Designing a minibinder against a Paludibaculum DUF4352 protein

The target, a DUF4352 domain-containing protein from Paludibaculum: MKWWLLAFITLASLFLCAAQDQRKQKGALLNVVECKAVRHEDSILLDAKLRNDGEDTIKNVVLTIYFVGPGKKVVATRKTDIDATDIEPGGEAEISLETPFPARTIALRFETRTRMERWIDLKNDGPFPIE

The starting binder, a helical design of 93 residues: SVREKLLRILEIAEAGARQAGLEDEEEFQMLRSQILEVLEMEDPEEIEEGIADLQPAMQRFLKAIGNEELRERVKSLFRAEWEQLIAAFKAQQ

Predicted starting complex, target first:
């Protein structure tokens, strides 16, 4: 019996459990509800709001900002911690920063992770055009 | 254990990649490589950072799965193993 056959059987049997779990559990979900990115000379002024649309408090989030150029190519990356206080269900976190304008950037896209906390998902992650 | 949970995540990724036809795609190969790198680490600080970086690698792999039903199945399994991985790591502290 090959390992990949056992993995296939395991994946199939967990399918039913996963479907039920998805209906009963919202978990931790961040939603980018506002994003304003404006070019000002040789910098970008970014103001964004993330809302916790899940049922669990979200902690220790690191936001990655992808600077996207023509052809959907990532031309630069910046990471920032989302500050301090826990984001309770229904709560919001604001991000306000000024960063140098990477050449040829036309949009931003976001990605989130936690530091040793629960799995989080991110929706409405871009691309957001620079205005 | 941390090792056991990392191996479980690798098994899930391999099965998902096979079903999705992504075995040769960058998103799967990078995820696989990152998991294997963490498995070779001995320093707890390196292991912690390596584990944290797996979250986005796992999510990028999920986005590469075109079939929504398969993607959600893999995601549900990833999430369950992730929760156990974090618990296992914290128990070693």
């Amino acid at each position: 019996m090959k390992w990949w056959l056992l993995a296939f059987i395991t994946l199939a049997s967990l399918f039913l459990c996963a479907a039920q779990d998805q209906r009963k559990q919202k978990g931790a979900l961040l939603n980018v509800v506002e994003c304003k990115a404006v070019r000002h000379e040789d910098s970008i002024l970014l103001d964004a709001k993330l809302r916790n649309d899940g049922e669990d408090t979200i902690k220790n989030v690191v936001l990655t900002i992808y600077f996207v150029g023509p052809g959907k190519k990532v031309v630069a990356t910046r990471k920032t911690d989302i500050d301090a206080t826990d984001i309770e269900p229904g709560g919001e976190a604001e991000i306000s920063l000024e960063t140098p304008f990477p050449a040829r950037t036309i949009a931003l896209r976001f990605e989130t992770r936690t530091r040793m906390e629960r799995w989080i998902d991110l929706k409405n992650d871009g691309p957001f055009p620079i205005e | 254990s941390v090792r056991e949970k990392l191996l479980r995540i690798l098994e899930i990724a391999e099965a998902g990649a096979r079903q999705a036809g992504l075995e040769d795609e960058e998103e799967f190969q990078m995820l696989r490589s990152q998991i294997l790198e963490v498995l070779e680490m001995e320093d707890p600080e390196e292991i912690e950072e390596g584990i944290a970086d797996l979250q986005p690698a796992m999510q990028r792999f999920l986005k590469a799965i075109g079939n929504e039903e398969l993607r959600e199945r893999v995601k549900s399994l990833f999430r369950a193993e992730w929760e156990q991985l974090i618990a296992a790591f914290k128990a070693q502290q």

The site centres on a target loop running from R115 to I120, along with nearby residues such as E111, R113, T114 and D121. It mixes charged side chains with the nonpolar surfaces of M116 and W119, and the binder meets it with helices 3 and 4. All structures and outcomes here are computed estimates of the interface, untested by experiment.

Mutations always refer to the binder. Each variant is made from, and compared with, the baseline, meaning the best design so far.

1. Q: What does A15->N/A52->R do, with one mutation in helix 1 and one in helix 3? A: Predicted affinity is far lower, and no reliable complex emerges. Binder A15 has no lasting target contact, while A52 just grazes target R113 and T114. A long, positive arginine may be crowded and repelled there, though asparagine could also disturb helix 1.

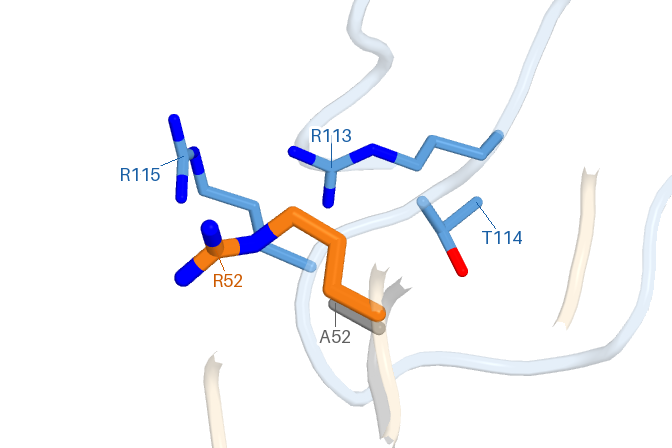
A52->R laid onto the baseline pose near target R113, T114 and R115, with the old side chain gray, the new one orange and target residues blue. Only one of the repeated predictions is pictured each time, with dashes for its possible hydrogen bonds; only those that persist from model to model count as bonds in the text.

2. Q: How does L62->V/K63->N fare in helix 3? A: Predicted affinity is about the same, so the baseline stays. The shorter valine gives up leucine's packing on target W119, and asparagine loses lysine's salt bridge to target D125. Binder K90 also stops packing on target M116. These contacts appear dispensable here.

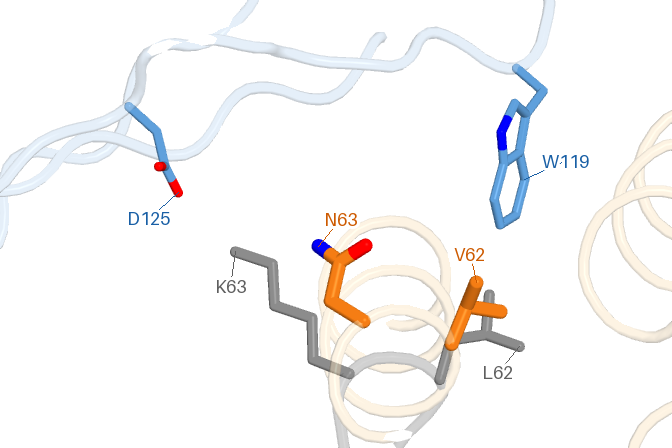
L62->V/K63->N beside target W119 and D125.

3. Q: What follows from E69->Q/E83->K in helix 4? A: The modelled interface deteriorates sharply, leaving no trustworthy pose. Binder E69 makes no steady contact, but E83 packs against target R118, forms a salt bridge with it and hydrogen-bonds to the backbone of target W119. Putting a positive charge beside that arginine is the likelier cause, although the pair is not separated.

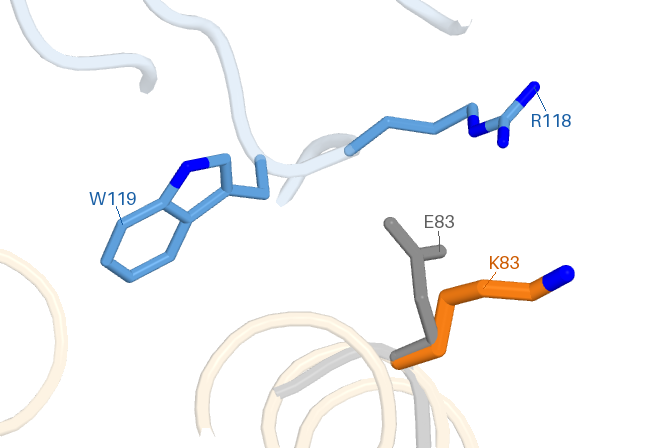
E83->K laid onto the baseline pose near target R118 and W119.

4. Q: And K75->Y, also in helix 4? A: The modelled interface holds roughly level, and the mutation is not kept. Lysine's salt bridge to target D121 gives way to a hydrogen bond, and tyrosine packs on both D121 and target W119. The new packing may simply offset the lost charge pairing.

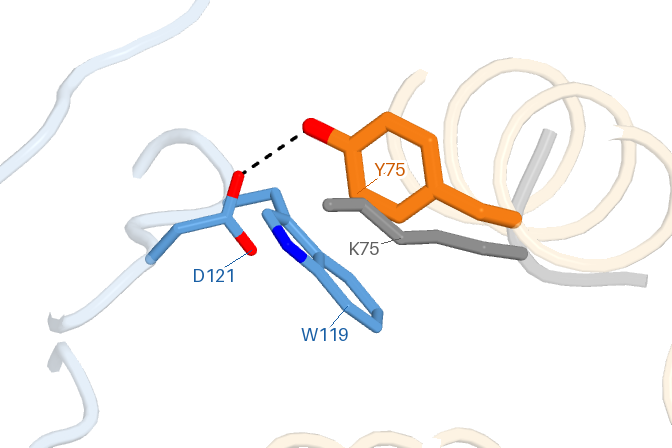
K75->Y beside target W119 and D121.

5. Q: What about E69->M alone? A: Predicted affinity is essentially unchanged, and the baseline stands. Neither glutamate nor methionine keeps a contact with the target. The charge at binder position 69 seems unnecessary, which strengthens the suspicion that E83->K drives the result of variant 3.

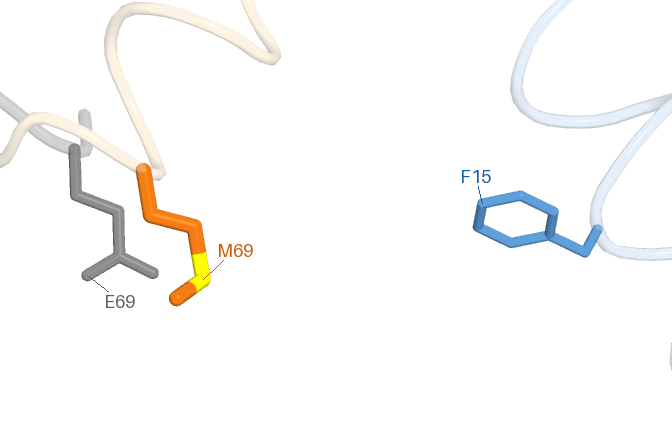
E69->M shown with target F15.

6. Q: How does the design respond to K90->L, near the end of helix 4? A: Predicted affinity falls steeply, with no dependable docking. The lysine packs on target M116, hydrogen-bonds to its backbone and forms a salt bridge with target E117. Leucine could offer packing but neither polar interaction, so the lysine's charged tip probably helps secure the loop.

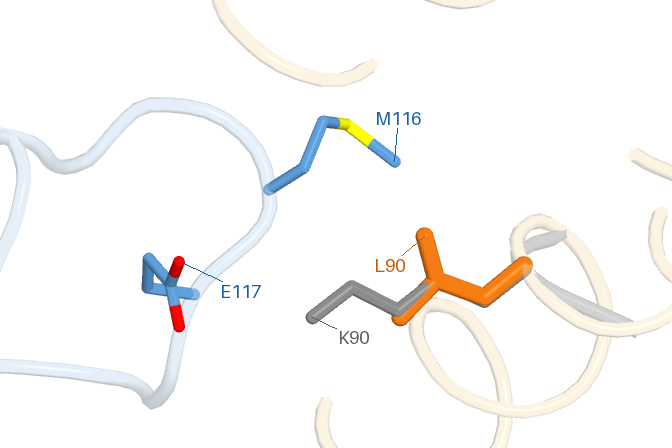
K90->L laid onto the baseline pose near target M116 and E117.

7. Q: What comes of A15->G/M58->Y, in helices 1 and 3? A: The modelled interface deteriorates greatly, and the binder cannot be placed with confidence. Flexible M58 packs on target W119, where a rigid tyrosine ring may fit badly. Glycine also tends to destabilize helices, so either mutation could be responsible.

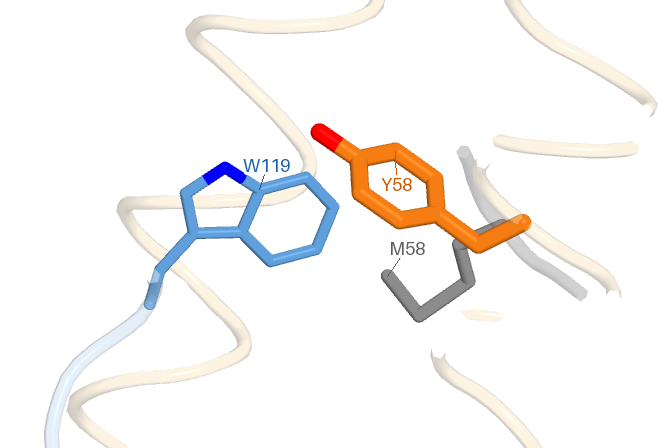
M58->Y laid onto the baseline pose near target W119.

8. Q: Where does R73->I/S76->L, in helix 4, leave the design? A: Predicted affinity stays about where it is, and neither mutation is adopted. The original residues have no steady contacts. Both replacements pack on target F15, leucine also reaches target Q22, and binder Q59 gains a hydrogen bond to target D121. Extra nonpolar contact away from the central loop seems to count for little.

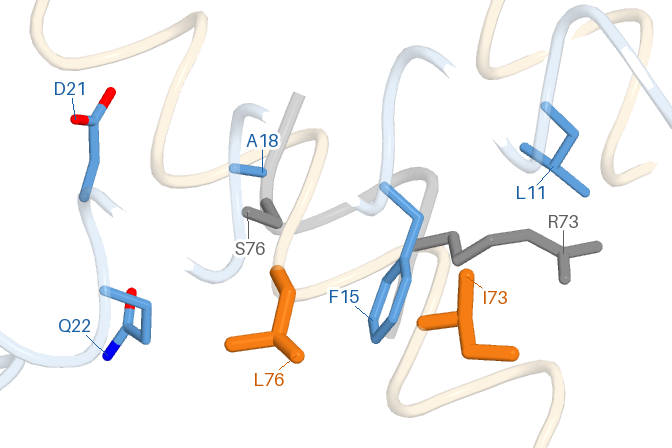
R73->I/S76->L near target F15, A18 and Q22.

9. Q: What is the effect of E48->F in helix 3? A: Predicted affinity is much lower, and no convincing bound arrangement is found. Glutamate packs on target M116, ordinarily a reasonable partner for phenylalanine, so that contact alone does not explain the loss. The ring may be too bulky, or the negative charge may matter near target R115.

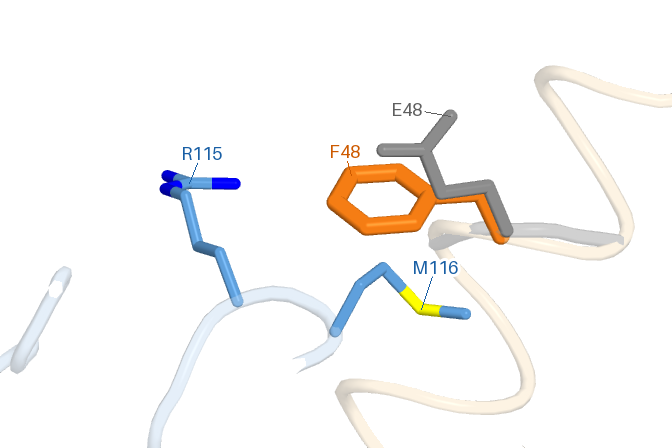
E48->F laid onto the baseline pose near target R115 and M116.

10. Q: What happens with A52->V in helix 3? A: Predicted affinity is higher, and this variant becomes the baseline. Where alanine only brushes target R113 and T114, valine packs on target R113, R115 and M116. Arginine has a hydrocarbon stem as well as a charged tip, and a compact nonpolar group can lie against it. Valine plausibly fills a small gap that would not suit the arginine of variant 1.

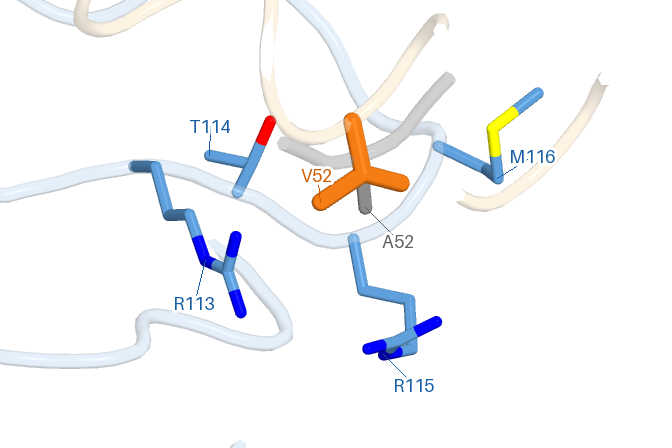
A52->V among target R113, T114, R115 and M116.

11. Q: How does A80->E/I86->L perform in helix 4? A: The modelled interface deteriorates, so both are dropped. Binder position 80 stays out of contact, while leucine keeps isoleucine's packing on target M116 and adds target E117. Elsewhere, binder D53 loses its salt bridge to target R113, Q55 its hydrogen bond to the target T114 backbone, and K90 its packing on M116. The change in branching may shift the fit, though A80->E could contribute.

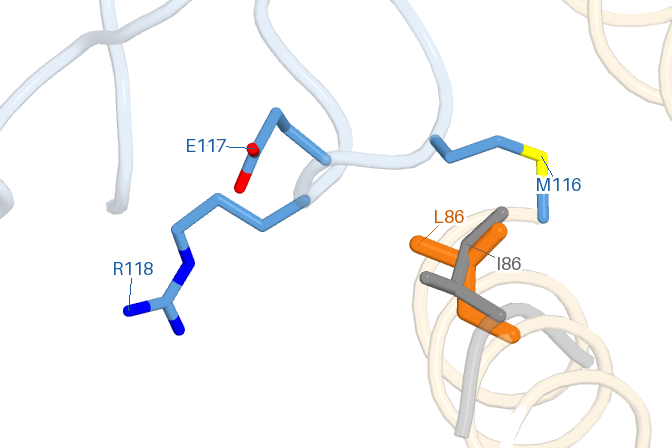
I86->L beside target M116, E117 and R118.

12. Q: What do Q55->Y/E72->S bring to helices 3 and 4? A: Predicted affinity is lower, and the baseline is retained. Glutamine hydrogen-bonds to target T114 and its backbone, and packs on target W119. Tyrosine instead hydrogen-bonds to target T112 and the I120 backbone, packing across T112, R113, T114 and W119. Binder V52 and P56 both lose their packing on R113, suggesting that the ring displaces its neighbours. Binder position 72 has no steady contact either way.

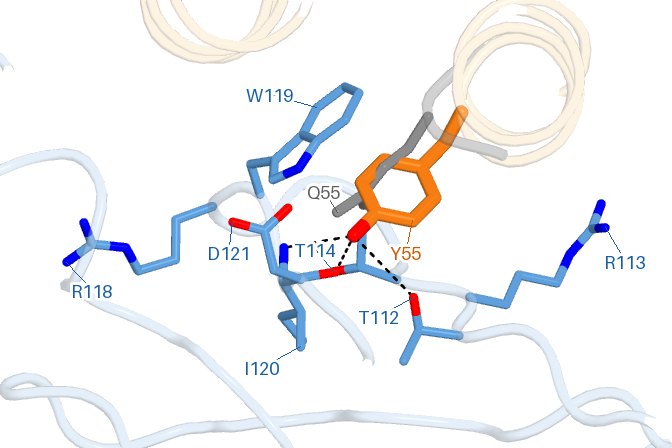
Q55->Y among target T112, R113, T114, W119 and I120.

13. Q: What is the result of P56->Y/L77->P, in the same two helices? A: The modelled interface deteriorates severely, and no credible pose remains. Compact P56 packs on target E111 and R113, where tyrosine may lack room. Binder L77 has no lasting target contact, but a proline there could kink helix 4, which carries much of the interface. The two effects cannot be told apart.

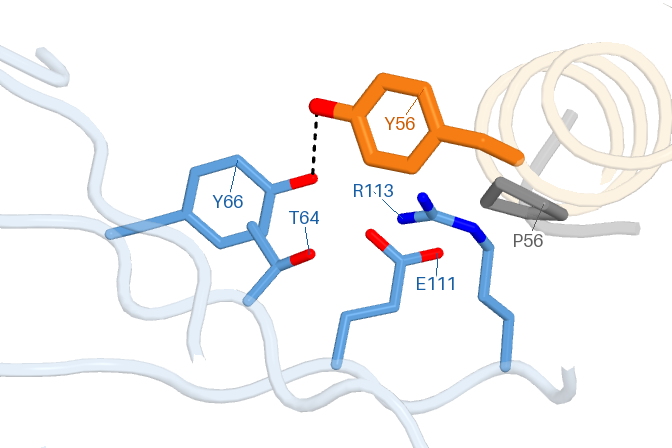
P56->Y near target Y66, E111 and R113.

14. Q: How does Q55->N/W82->Y turn out, again in helices 3 and 4? A: The modelled interface improves, and both mutations enter the baseline. Asparagine keeps the packing on target W119 and trades glutamine's T114 hydrogen bonds for one to the target I120 backbone. Tyrosine loses tryptophan's hydrogen bond to the target E117 backbone, but packs on target R118 as well as W119.

Binder D53 gains a salt bridge to target K79, and binder K75 and I86 gain packing on W119 and R118 respectively, while binder E49 loses its bridge to target R115. Two smaller side chains may let the helices settle more closely against the loop, but neither can be credited alone.

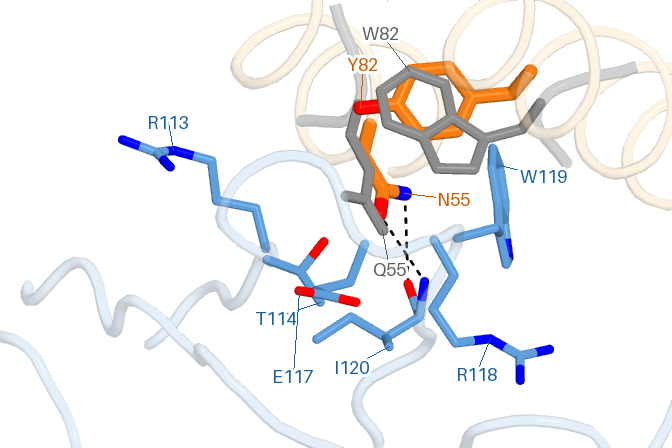
Q55->N/W82->Y near target T114, E117, R118, W119 and I120.

15. Q: What does N55->Y/K75->R do in those helices? A: Predicted affinity drops a long way, and the pair is discarded. Tyrosine keeps asparagine's contacts and again spreads over target T112, R113 and T114. Arginine preserves the salt bridge to target D121 but loses lysine's packing on target W119.

Binder D53 parts from target K79, Q59 from the target I120 backbone and Y82 from target R118, while binder K63 approaches the like charge of target R109. Both variants containing Y55 lose neighbouring contacts, which suggests excess bulk, though each carries a second mutation.

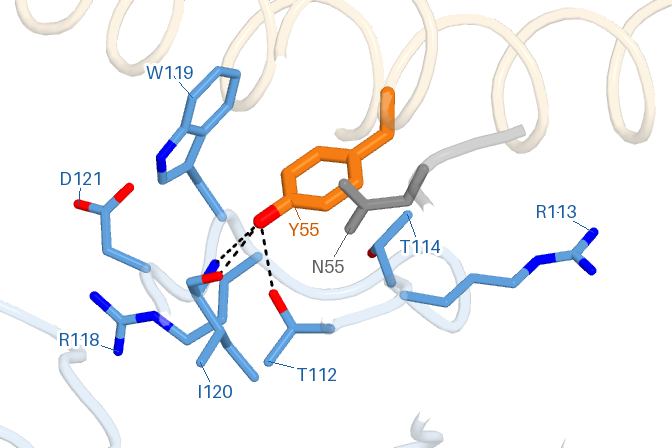
N55->Y among target T112, R113, T114, W119 and I120.

16. Q: What about Q59->H in helix 3? A: The modelled interface is comparable, so glutamine stays. Histidine reproduces its packing on target W119 and its hydrogen bonds to target D121 and the I120 backbone. It adds packing on D121, and binder I86 gains packing on target E117. Either polar side chain appears able to do the job.

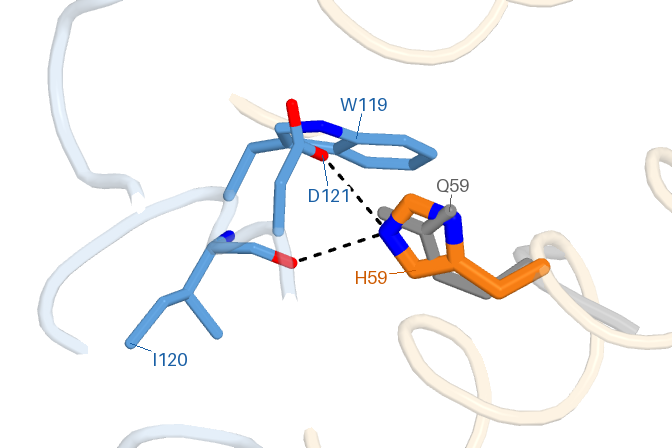
Q59->H beside target W119, I120 and D121.

17. Q: How does M58->F, in the same helix, compare? A: Predicted affinity is lower, and methionine is retained. Both side chains pack on target W119, and binder N55 even gains packing on target R113, so the contacts do not account for the decline. Together with variant 7, the result suggests that a flexible chain fits here more comfortably than an aromatic ring.

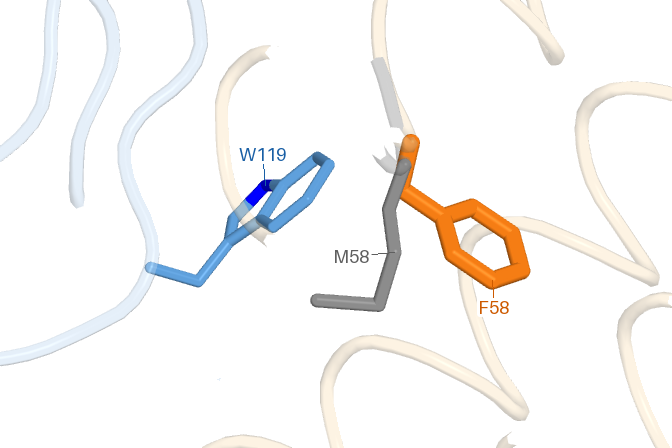
M58->F beside target W119.

18. Q: What follows from E49->W in helix 3? A: Predicted affinity shows no clear change, and the baseline remains. Glutamate's salt bridge to target R113 is replaced by tryptophan packing on target R115, while binder E48 gains a salt bridge to R115. These exchanges may roughly cancel.

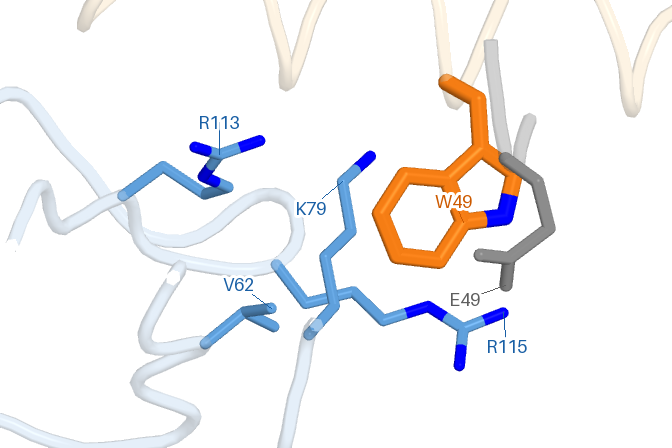
E49->W near target R113 and R115.

The best design overall is variant 14, carrying A52->V/Q55->N/W82->Y. Its interface is modelled with confidence, and its predicted affinity is far higher than that of the starting binder.

The final sequence: SVREKLLRILEIAEAGARQAGLEDEEEFQMLRSQILEVLEMEDPEEIEEGIVDLNPAMQRFLKAIGNEELRERVKSLFRAEYEQLIAAFKAQQ

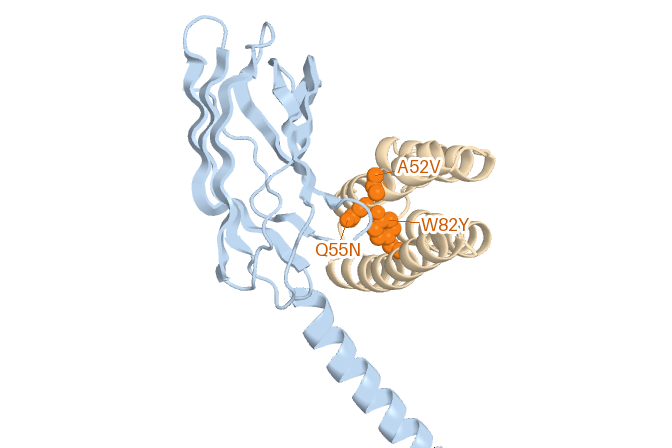
The whole final complex, with the target pale blue, the binder pale orange and side chains that differ from the start as orange spheres.

So what does this target want? The predictions favor close packing around target M116 and W119. Binder E48, I51, V52, I86, F89 and K90 surround the methionine, while N55, M58, Q59, F78, R79 and Y82 are among those meeting the tryptophan. Position 52 suits a compact nonpolar side chain, and 58 a flexible one. A short polar residue at 55 and tyrosine at 82 are favored as a pair, and 59 accepts either glutamine or histidine as a hydrogen-bonding partner.

Around that core, the predictions favor keeping an acid at binder position 83 to face target R118, lysine at 90 to reach the target M116 backbone, and glutamate at 48. Binder E49, D53 and R60 supply further charge pairing with target R113, K79 and E111, though the salt bridge at 49 is replaceable. Positions 62, 63, 69, 73, 75 and 76 also tolerate some substitutions, without predicted gain.

The predictions argue against phenylalanine at 48 or 58 and leucine at 90. Less firmly, because these come from paired mutations, they discourage tyrosine at 55, 56 or 58, leucine at 86, positive charges at 52 or 83, and glycine or proline newly placed within a helix. Added contacts tend to help the modelled interface only when the side chain fits without unsettling its neighbours.